Antibody Fv substitutions against a bacterial MerR-type helix-turn-helix protein

The binder covered a target surface made of helices and a short connecting loop, where aromatic and aliphatic side chains lay among charged and polar ones. The target was a bacterial HTH merR-type domain-containing protein, possibly just one domain of it.

Target sequence: MMADGTLITIREIVKRHNVTSFTVNHYTDIGLLNVVSKKKNVRLYDASEVKERLKRIVELKDQGYPLRLIRMELLKG

Starting Fv: VH: EVQLVESGGGLVQPGRSLTLSCGASGFDVSKYAMHWVRQAPGKGLEWVSGISRLGNFKGYADSVKGRFIISRDNAKNSLYLHMRSLTAEDTALYYCAKGLYPGKSFGGGIAYWGQGTLVTVSS VL: QSVLTQPPSVSAAPGQKVAISCSGSTSNIFHDSVSWYQQFPGTAPKLLLYDNNKRPSGIPDRFSGSKSGTSATLGITGLQTGDEAVYFCSTEDDWDGLQLFGGGTKLTVL

Structure prediction before any mutation:
Amino acid sequence: MMADGTLITIREIVKRHNVTSFTVNHYTDIGLLNVVSKKKNVRLYDASEVKERLKRIVELKDQGYPLRLIRMELLKG
Amino acid sequence: EVQLVESGGGLVQPGRSLTLSCGASGFDVSKYAMHWVRQAPGKGLEWVSGISRLGNFKGYADSVKGRFIISRDNAKNSLYLHMRSLTAEDTALYYCAKGLYPGKSFGGGIAYWGQGTLVTVSS
Amino acid sequence: QSVLTQPPSVSAAPGQKVAISCSGSTSNIFHDSVSWYQQFPGTAPKLLLYDNNKRPSGIPDRFSGSKSGTSATLGITGLQTGDEAVYFCSTEDDWDGLQLFGGGTKLTVL
Repeated sequence: MMADGTLITIREIVKRHNVTSFTVNHYTDIGLLNVVSKKKNVRLYDASEVKERLKRIVELKDQGYPLRLIRMELLKG
Repeated sequence: EVQLVESGGGLVQPGRSLTLSCGASGFDVSKYAMHWVRQAPGKGLEWVSGISRLGNFKGYADSVKGRFIISRDNAKNSLYLHMRSLTAEDTALYYCAKGLYPGKSFGGGIAYWGQGTLVTVSS
Repeated sequence: QSVLTQPPSVSAAPGQKVAISCSGSTSNIFHDSVSWYQQFPGTAPKLLLYDNNKRPSGIPDRFSGSKSGTSATLGITGLQTGDEAVYFCSTEDDWDGLQLFGGGTKLTVL
């Protein structure tokens, strides 16, 4: 039914989206980004979900929203 | 040209309430987040509260949470701070402050400060 | 008690330079812009720098700012007696959007 998306590492997120690994870990720790699985202690993320969430986070941060409110907005869906 | 004029300060007893007002001119207040910042005599700056440009998001310092309520009336270019359950630790000069960037809905730093209104909480 | 830590005072002679530090954390300075405010005795604070290193109109370029990791620095060169004031750093906590101030640094120009 649901197709599993491409799984990517923090290293790939950093390269694709021009963010720091610190930012990805921070967003993971506070629930803005979701770890889908782990392989050999490496966190794996859904590529399309990361892209959508990072875009939404940037948009809301540009409007002045704190991360708490951004998380609330993202979790509505 | 930007002006922020605070009023409503004074001497009050502990446990009492007080409402501060800030009248703004020289800019459209509805485009900016607004803040209250206080400074106790001889001390540094303490952010007290902020409110988004439409009033739909409010923030408070832990020291005032549950006791203070920020509000705005954009039609009157006015900002308010409703203070309840005052203690001696609330004694300070209270500044009204204008956010830095237009269009930001919450937060974003401070560009302009009023001259403040003094609140003294003393027995 | 300040979340942002500044030295309480610094001093130097006219014409010299100083740096004023502001130490924060990963939940504030690392992710959010730093502003600096200048306050003369008996007056309201005034915006000195925003977005880490930008100067509003009227602030001379001998005032500069930088940010590295969880710390920010205000640099002042060519010190003048008129620079004697208290300097506050400020940033935003990224989780709740709370504005944070350092404790202030009193600059004395001797």

HC and LC mark the binder's heavy and light chain residues, numbered sequentially along each chain. All structures and outcomes were model predictions, and experiments might show something different. Each step was compared with the parent sequence, meaning the best design up to that point.

In the starting model, LC Phe30 and LC His31 lay against target Phe22. LC Asp94, Trp95 and Asp96 engaged target His26, Ile30, Leu67, Arg68 and Arg71. The heavy chain covered target Asp62 to Tyr65 and reached Leu69.

Step 1. HC phenylalanine 57 to leucine, HC glycine 103 to lysine and LC histidine 31 to tyrosine together ranked better. HC Leu57 kept the contacts with target Tyr65 and Leu69. HC Lys103, where glycine had made no lasting contact, hydrogen-bonded to the target Asp62 backbone and touched Gln63. LC Tyr31 stayed against target Phe22, Thr23 and His26 and added a hydrogen bond to Thr23. HC Lys104 and Ser105 also gained hydrogen bonds to target Gln63 and Gly64. These additions may have outweighed the lost salt bridge between LC Asp96 and target Arg68. This design became the parent sequence.

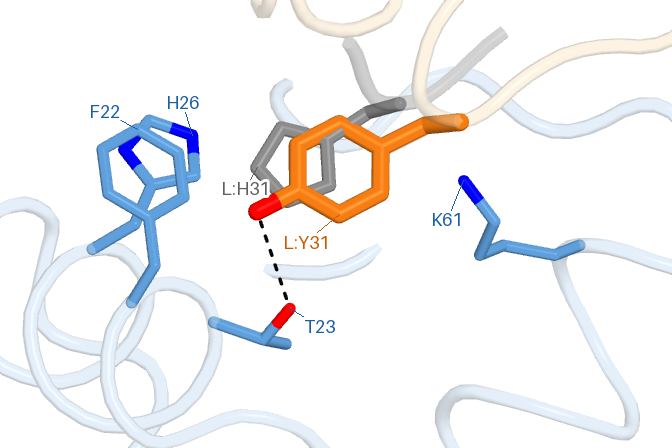
LC histidine 31 to tyrosine near target Phe22, Thr23 and His26, with the old side chain gray, the new one orange and target residues blue. Only one of the repeated predictions is pictured each time, with dashes for its possible hydrogen bonds; the text counts only contacts that most of the models share.

Step 2. HC leucine 57 to tyrosine, with LC glutamate 92 to tyrosine, was predicted to stabilize the complex. HC Tyr57 added target Gly64 and Pro66 to its contacts with Tyr65 and Leu69, plausibly because a broad ring suited this loop. Neither residue at LC 92 steadily contacted the target. The pose shifted, restoring the Arg68 salt bridge and giving hydrogen bonds from HC Asn56 to target Gln63 and LC Asp94 to target His26, while HC Lys103 lost its new contacts. Both substitutions were carried forward.

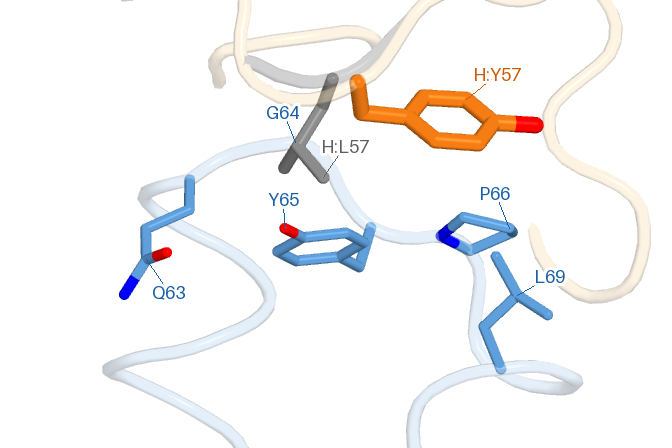
HC leucine 57 to tyrosine beside target Gly64, Tyr65, Pro66 and Leu69, with the old binder laid onto the new pose.

Step 3. HC lysine 103 to arginine, LC tyrosine 31 to threonine and LC aspartate 96 to phenylalanine ranked worse. LC Phe96 rested against target Arg68 but could not pair with its charge, a likely cost. LC Thr31 still met target Phe22 and His26 but lacked the hydrogen bond that tyrosine now made to Asp29. HC Arg103, like lysine, only grazed target Asp62.

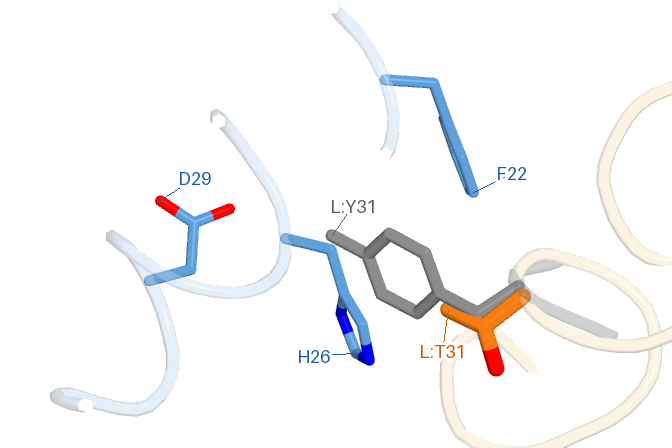
LC tyrosine 31 to threonine near target Phe22, His26 and Asp29.

Step 4. With HC arginine 53 to glutamine, LC phenylalanine 30 to tyrosine and LC glycine 97 to leucine, the design was far less likely to bind, by the model. It could not be placed reliably. In the parent sequence, LC Phe30 had leaned on target Phe22, while HC Arg53 and LC Gly97 had brushed target Asp62 and Pro66, respectively. Leucine may have crowded the proline or strained the binder loop.

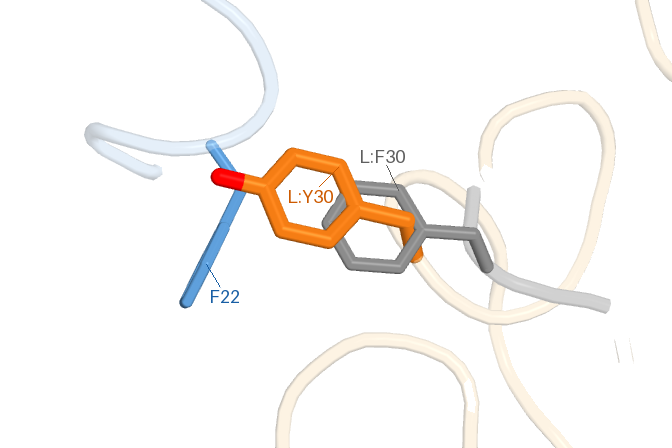
LC phenylalanine 30 to tyrosine beside target Phe22.

Step 5. HC serine 105 to isoleucine, LC phenylalanine 30 to isoleucine and LC tyrosine 31 to histidine were together expected to hurt. LC Ile30 nearly lost target Phe22, suggesting that a branched side chain replaced the ring poorly. LC His31 kept target Phe22 and His26 but not the Asp29 bond. HC Ile105 touched target Gly64 as serine had, and HC Asn56 lost its bond to target Gln63.

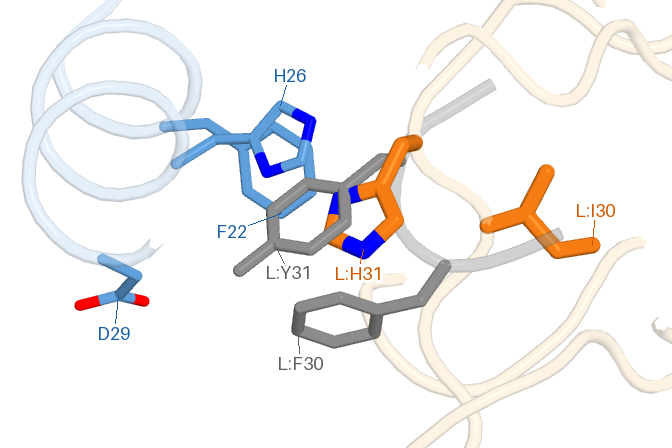
LC tyrosine 31 to histidine and LC phenylalanine 30 to isoleucine near target Phe22, His26 and Asp29.

Step 6. Predicted affinity decreased with LC tyrosine 31 to arginine and LC aspartate 94 to tyrosine. LC Arg31 stayed on target Phe22 but left His26 and traded the Asp29 bond for one to Thr23. LC Tyr94 preserved the hydrogen bonds to target His26 and the Leu67 backbone and added ring contact with His26. LC Trp95 lost target Arg71, perhaps because its larger neighbor displaced it.

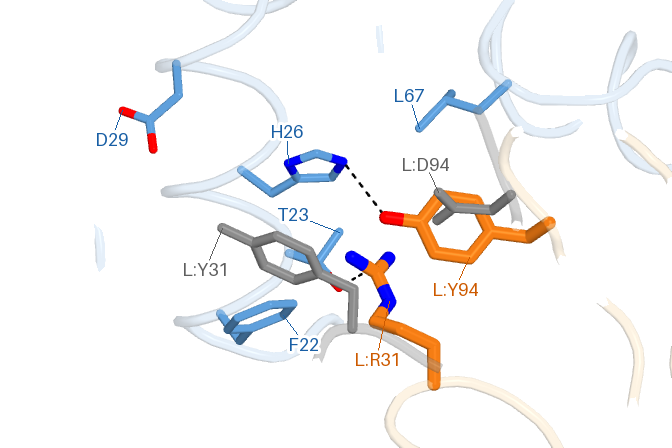
LC aspartate 94 to tyrosine and LC tyrosine 31 to arginine near target Phe22, Thr23, His26 and Leu67.

Step 7. HC serine 105 to isoleucine, paired with LC phenylalanine 30 to arginine, ranked worse. HC Ile105 still met target Gly64, and LC Arg30 still met target Phe22. As in step 5, the bond from HC Asn56 to target Gln63 disappeared. Isoleucine may have disturbed that loop, but both steps also removed the LC Phe30 ring.

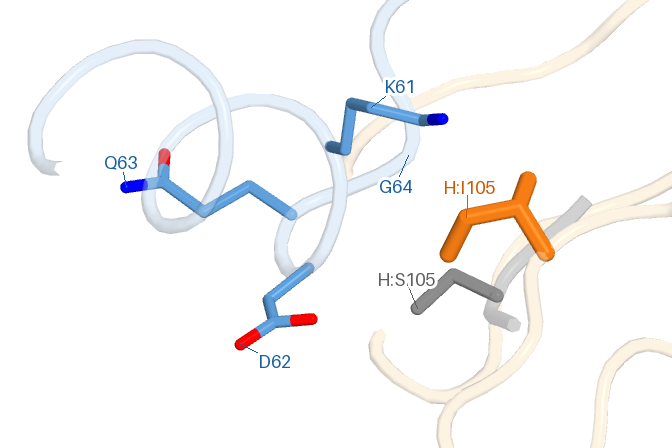
HC serine 105 to isoleucine beside target Lys61 to Gly64.

Step 8. HC tyrosine 57 to serine and HC serine 105 to aspartate were predicted to destabilize the complex greatly. HC Ser57 hydrogen-bonded to the target Gly64 backbone but gave up Tyr65, Pro66 and Leu69, probably a poor exchange. HC Asp105 left target Gly64 and sat at the fringe of Asp62, a like charge. HC Asn56 lost its Gln63 bond, and LC Phe30 came away from target Phe22.

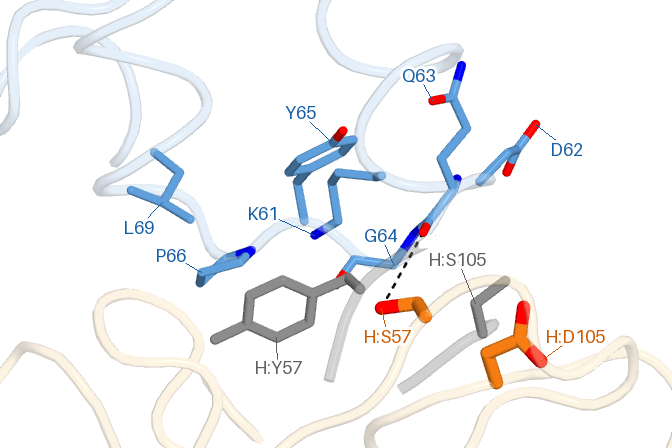
HC tyrosine 57 to serine and HC serine 105 to aspartate along target Asp62 to Pro66 and Leu69.

Step 9. LC tyrosine 31 to lysine plus LC tryptophan 95 to aspartate ranked far worse. No dependable binding geometry emerged. LC Trp95 had lain against target Ile30, Leu67, Arg68 and Arg71, with a backbone hydrogen bond to Arg68. Although aspartate complemented the arginines in charge, it presumably could not cover that greasy patch. The LC 31 ring against target Phe22 and His26 was also gone.

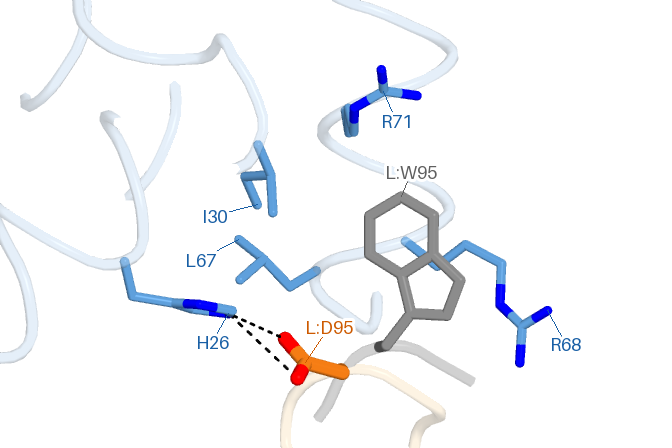
LC tryptophan 95 to aspartate near target Ile30, Leu67, Arg68 and Arg71.

Step 10. LC tyrosine 31 to histidine, with LC aspartate 96 to glutamate, was expected to help. LC His31 gave up tyrosine's contacts with target Phe22 and Asp29 but hydrogen-bonded to His26. LC Glu96 kept the salt bridge to target Arg68, and its longer reach may have eased that pairing. Histidine had also appeared in step 5, with different partners and the opposite outcome, so its own contribution stayed uncertain. Both substitutions entered the parent sequence.

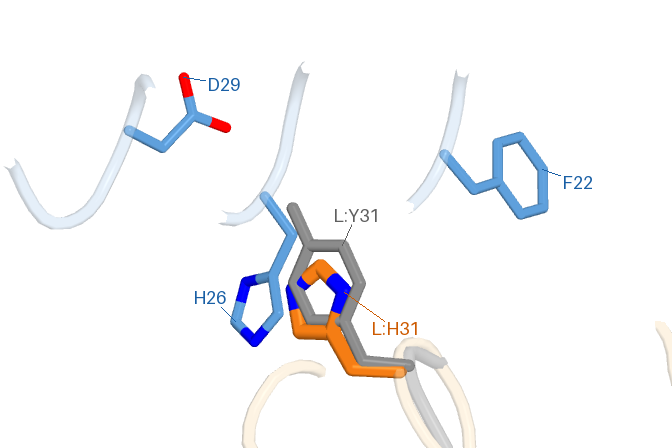
LC tyrosine 31 to histidine near target Phe22, His26 and Asp29.

Step 11. Predicted affinity decreased sharply with HC serine 105 to histidine and LC glycine 97 to tryptophan. The model settled on no trustworthy arrangement. The original small residues had sat by target Gly64 and Pro66, respectively, where rings may not have fitted. Step 4, which also enlarged LC 97, had ended similarly.

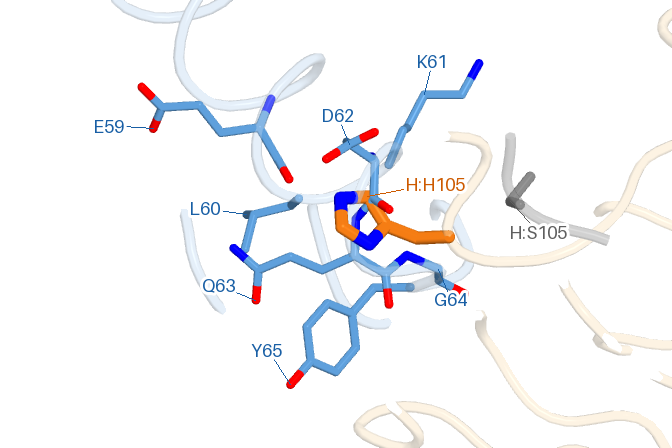
HC serine 105 to histidine near target Asp62 to Tyr65, with the variant laid onto the earlier design's pose.

Step 12. HC asparagine 56 to threonine and LC tryptophan 95 to glutamine made binding much less likely, by the model. The Fv's position became uncertain. HC Asn56 had hydrogen-bonded to the target Gln63 backbone and Tyr65, which the shorter threonine might not reach. As in step 9, a smaller polar residue had replaced the indole covering target Ile30 and Leu67.

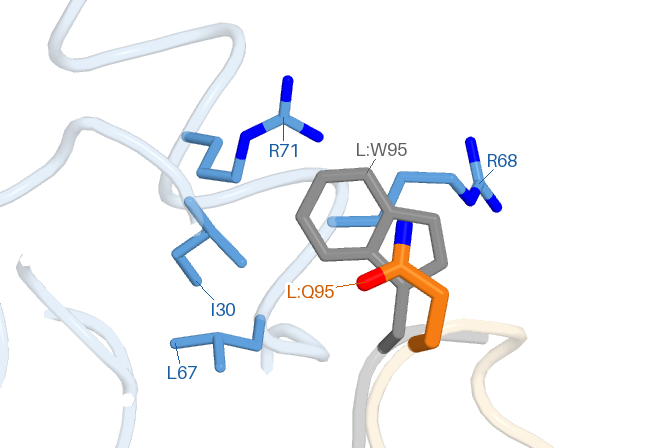
LC tryptophan 95 to glutamine near target Ile30, Leu67, Arg68 and Arg71.

Step 13. HC arginine 53 to phenylalanine, HC asparagine 56 to glycine and HC tyrosine 57 to leucine ranked far worse. No credible complex was predicted. The substitutions removed a positive charge near target Asp62, the amide bonding to Gln63 and Tyr65, and the ring across Gly64 to Pro66. Leucine had been tolerated in step 1, so the combined loss probably mattered.

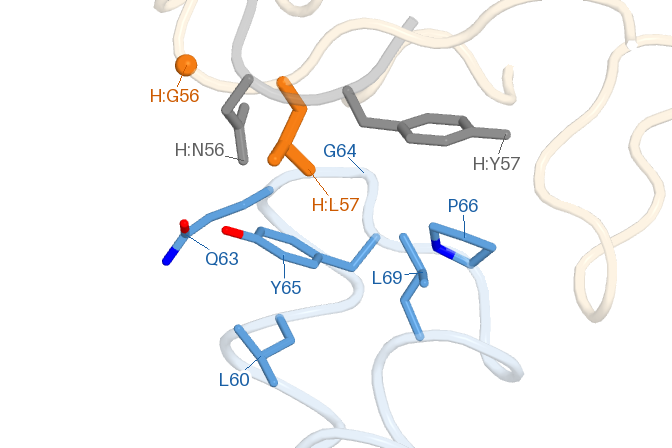
HC tyrosine 57 to leucine and HC asparagine 56 to glycine beside target Gln63 to Pro66 and Leu69.

Step 14. HC serine 52 to tyrosine, with HC tyrosine 57 to phenylalanine, was expected to hurt badly. Serine had only skimmed target Gln63 and Gly64, whereas HC Tyr52 pressed against both and Asp62, bonding to the Asp62 backbone. However, HC Phe57 no longer reached target Leu69, and HC Ser105 lost target Gly64. The added bulk may have pushed its neighbors away.

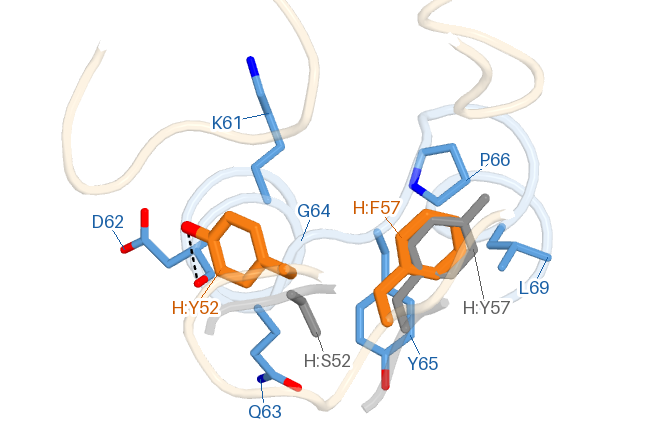
HC tyrosine 57 to phenylalanine and HC serine 52 to tyrosine along target Asp62 to Pro66 and Leu69.

Step 15. A large predicted destabilization followed HC tyrosine 57 to lysine and LC aspartate 94 to asparagine. The binder had no well-defined placement. Lysine offered a flexible, charged chain to the largely nonpolar surface around target Pro66 and Leu69, a probable mismatch. Asparagine removed the charge from the residue bonded to target His26 and the Leu67 backbone.

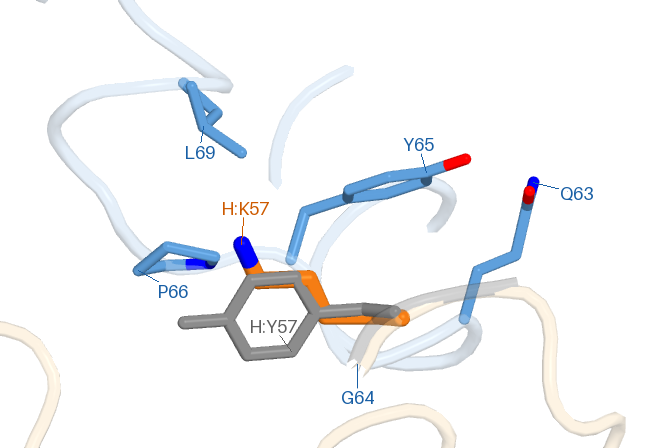
HC tyrosine 57 to lysine near target Gly64, Tyr65, Pro66 and Leu69, with the variant laid onto the earlier design's pose.

Step 16. HC serine 52 to glycine and HC tyrosine 101 to histidine increased predicted affinity. HC Gly52 only grazed target Gln63, and neither residue at HC 101 held a target contact. HC Leu54 gained contact with target Gln63, but HC Asn56 lost its bonds to the Gln63 backbone and Tyr65, and HC Ser105 left Gly64. The contacts did not readily explain the gain. Both substitutions were kept.

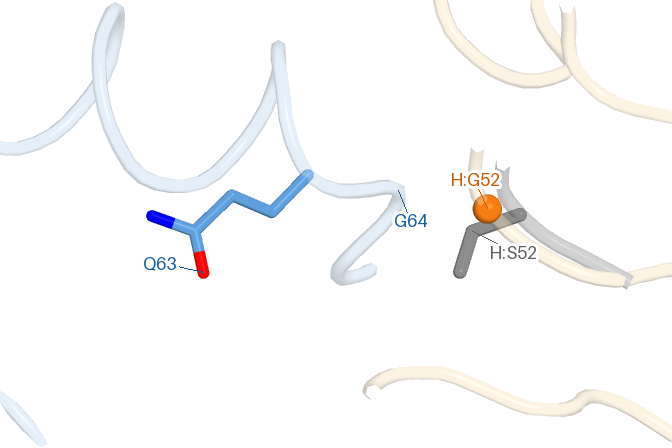
HC serine 52 to glycine beside target Gln63 and Gly64.

Step 17. HC tyrosine 57 to phenylalanine, with HC lysine 103 to tyrosine, ranked worse. HC Phe57 retained target Gly64, Tyr65, Pro66 and Leu69, and HC 103 remained marginal to target Asp62. LC Glu96 gained packing against target Arg68, while LC His31 lost target Phe22, which it had touched in the parent sequence. These small differences left the cause unclear.

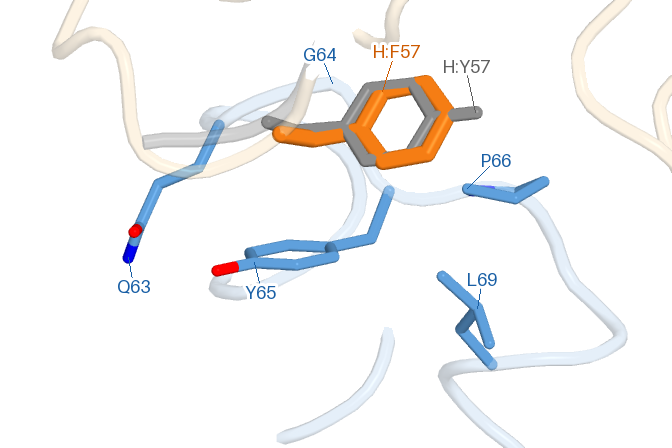
HC tyrosine 57 to phenylalanine beside target Gly64, Tyr65, Pro66 and Leu69.

The best design came from step 16. It ranked far better than the start, and its predicted interface was moderately confident. It carried HC Gly52, Tyr57, His101 and Lys103, and LC Tyr92 and Glu96, with LC 31 back at histidine.

Final Fv: VH: EVQLVESGGGLVQPGRSLTLSCGASGFDVSKYAMHWVRQAPGKGLEWVSGIGRLGNYKGYADSVKGRFIISRDNAKNSLYLHMRSLTAEDTALYYCAKGLHPKKSFGGGIAYWGQGTLVTVSS VL: QSVLTQPPSVSAAPGQKVAISCSGSTSNIFHDSVSWYQQFPGTAPKLLLYDNNKRPSGIPDRFSGSKSGTSATLGITGLQTGDEAVYFCSTYDDWEGLQLFGGGTKLTVL

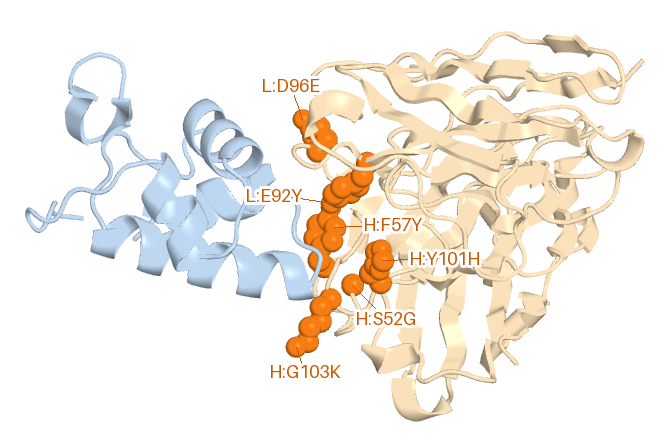
The whole final complex, with the target pale blue, the binder pale orange and side chains that differ from the start as orange spheres.

No substitution was tested alone, so the preferences at each position were inferences. The predictions favored broad rings on two patches: LC Trp95 over target Ile30, Leu67, Arg68 and Arg71, and HC Tyr57 over target Gly64, Tyr65, Pro66 and Leu69. They also favored LC Phe30 against target Phe22, with histidine or tyrosine at LC 31 beside His26.

Around these rings, the favored design placed LC Asp94 against target His26 and the Leu67 backbone, an acid at LC 96 against target Arg68, and HC Arg53 in a salt bridge with target Asp62. HC Asn56 and Leu54 met target Gln63. The predictions favored keeping HC 52, HC 105 and LC 97 small and uncharged near the target loop, and avoiding small polar or charged replacements for LC Trp95 and HC Tyr57.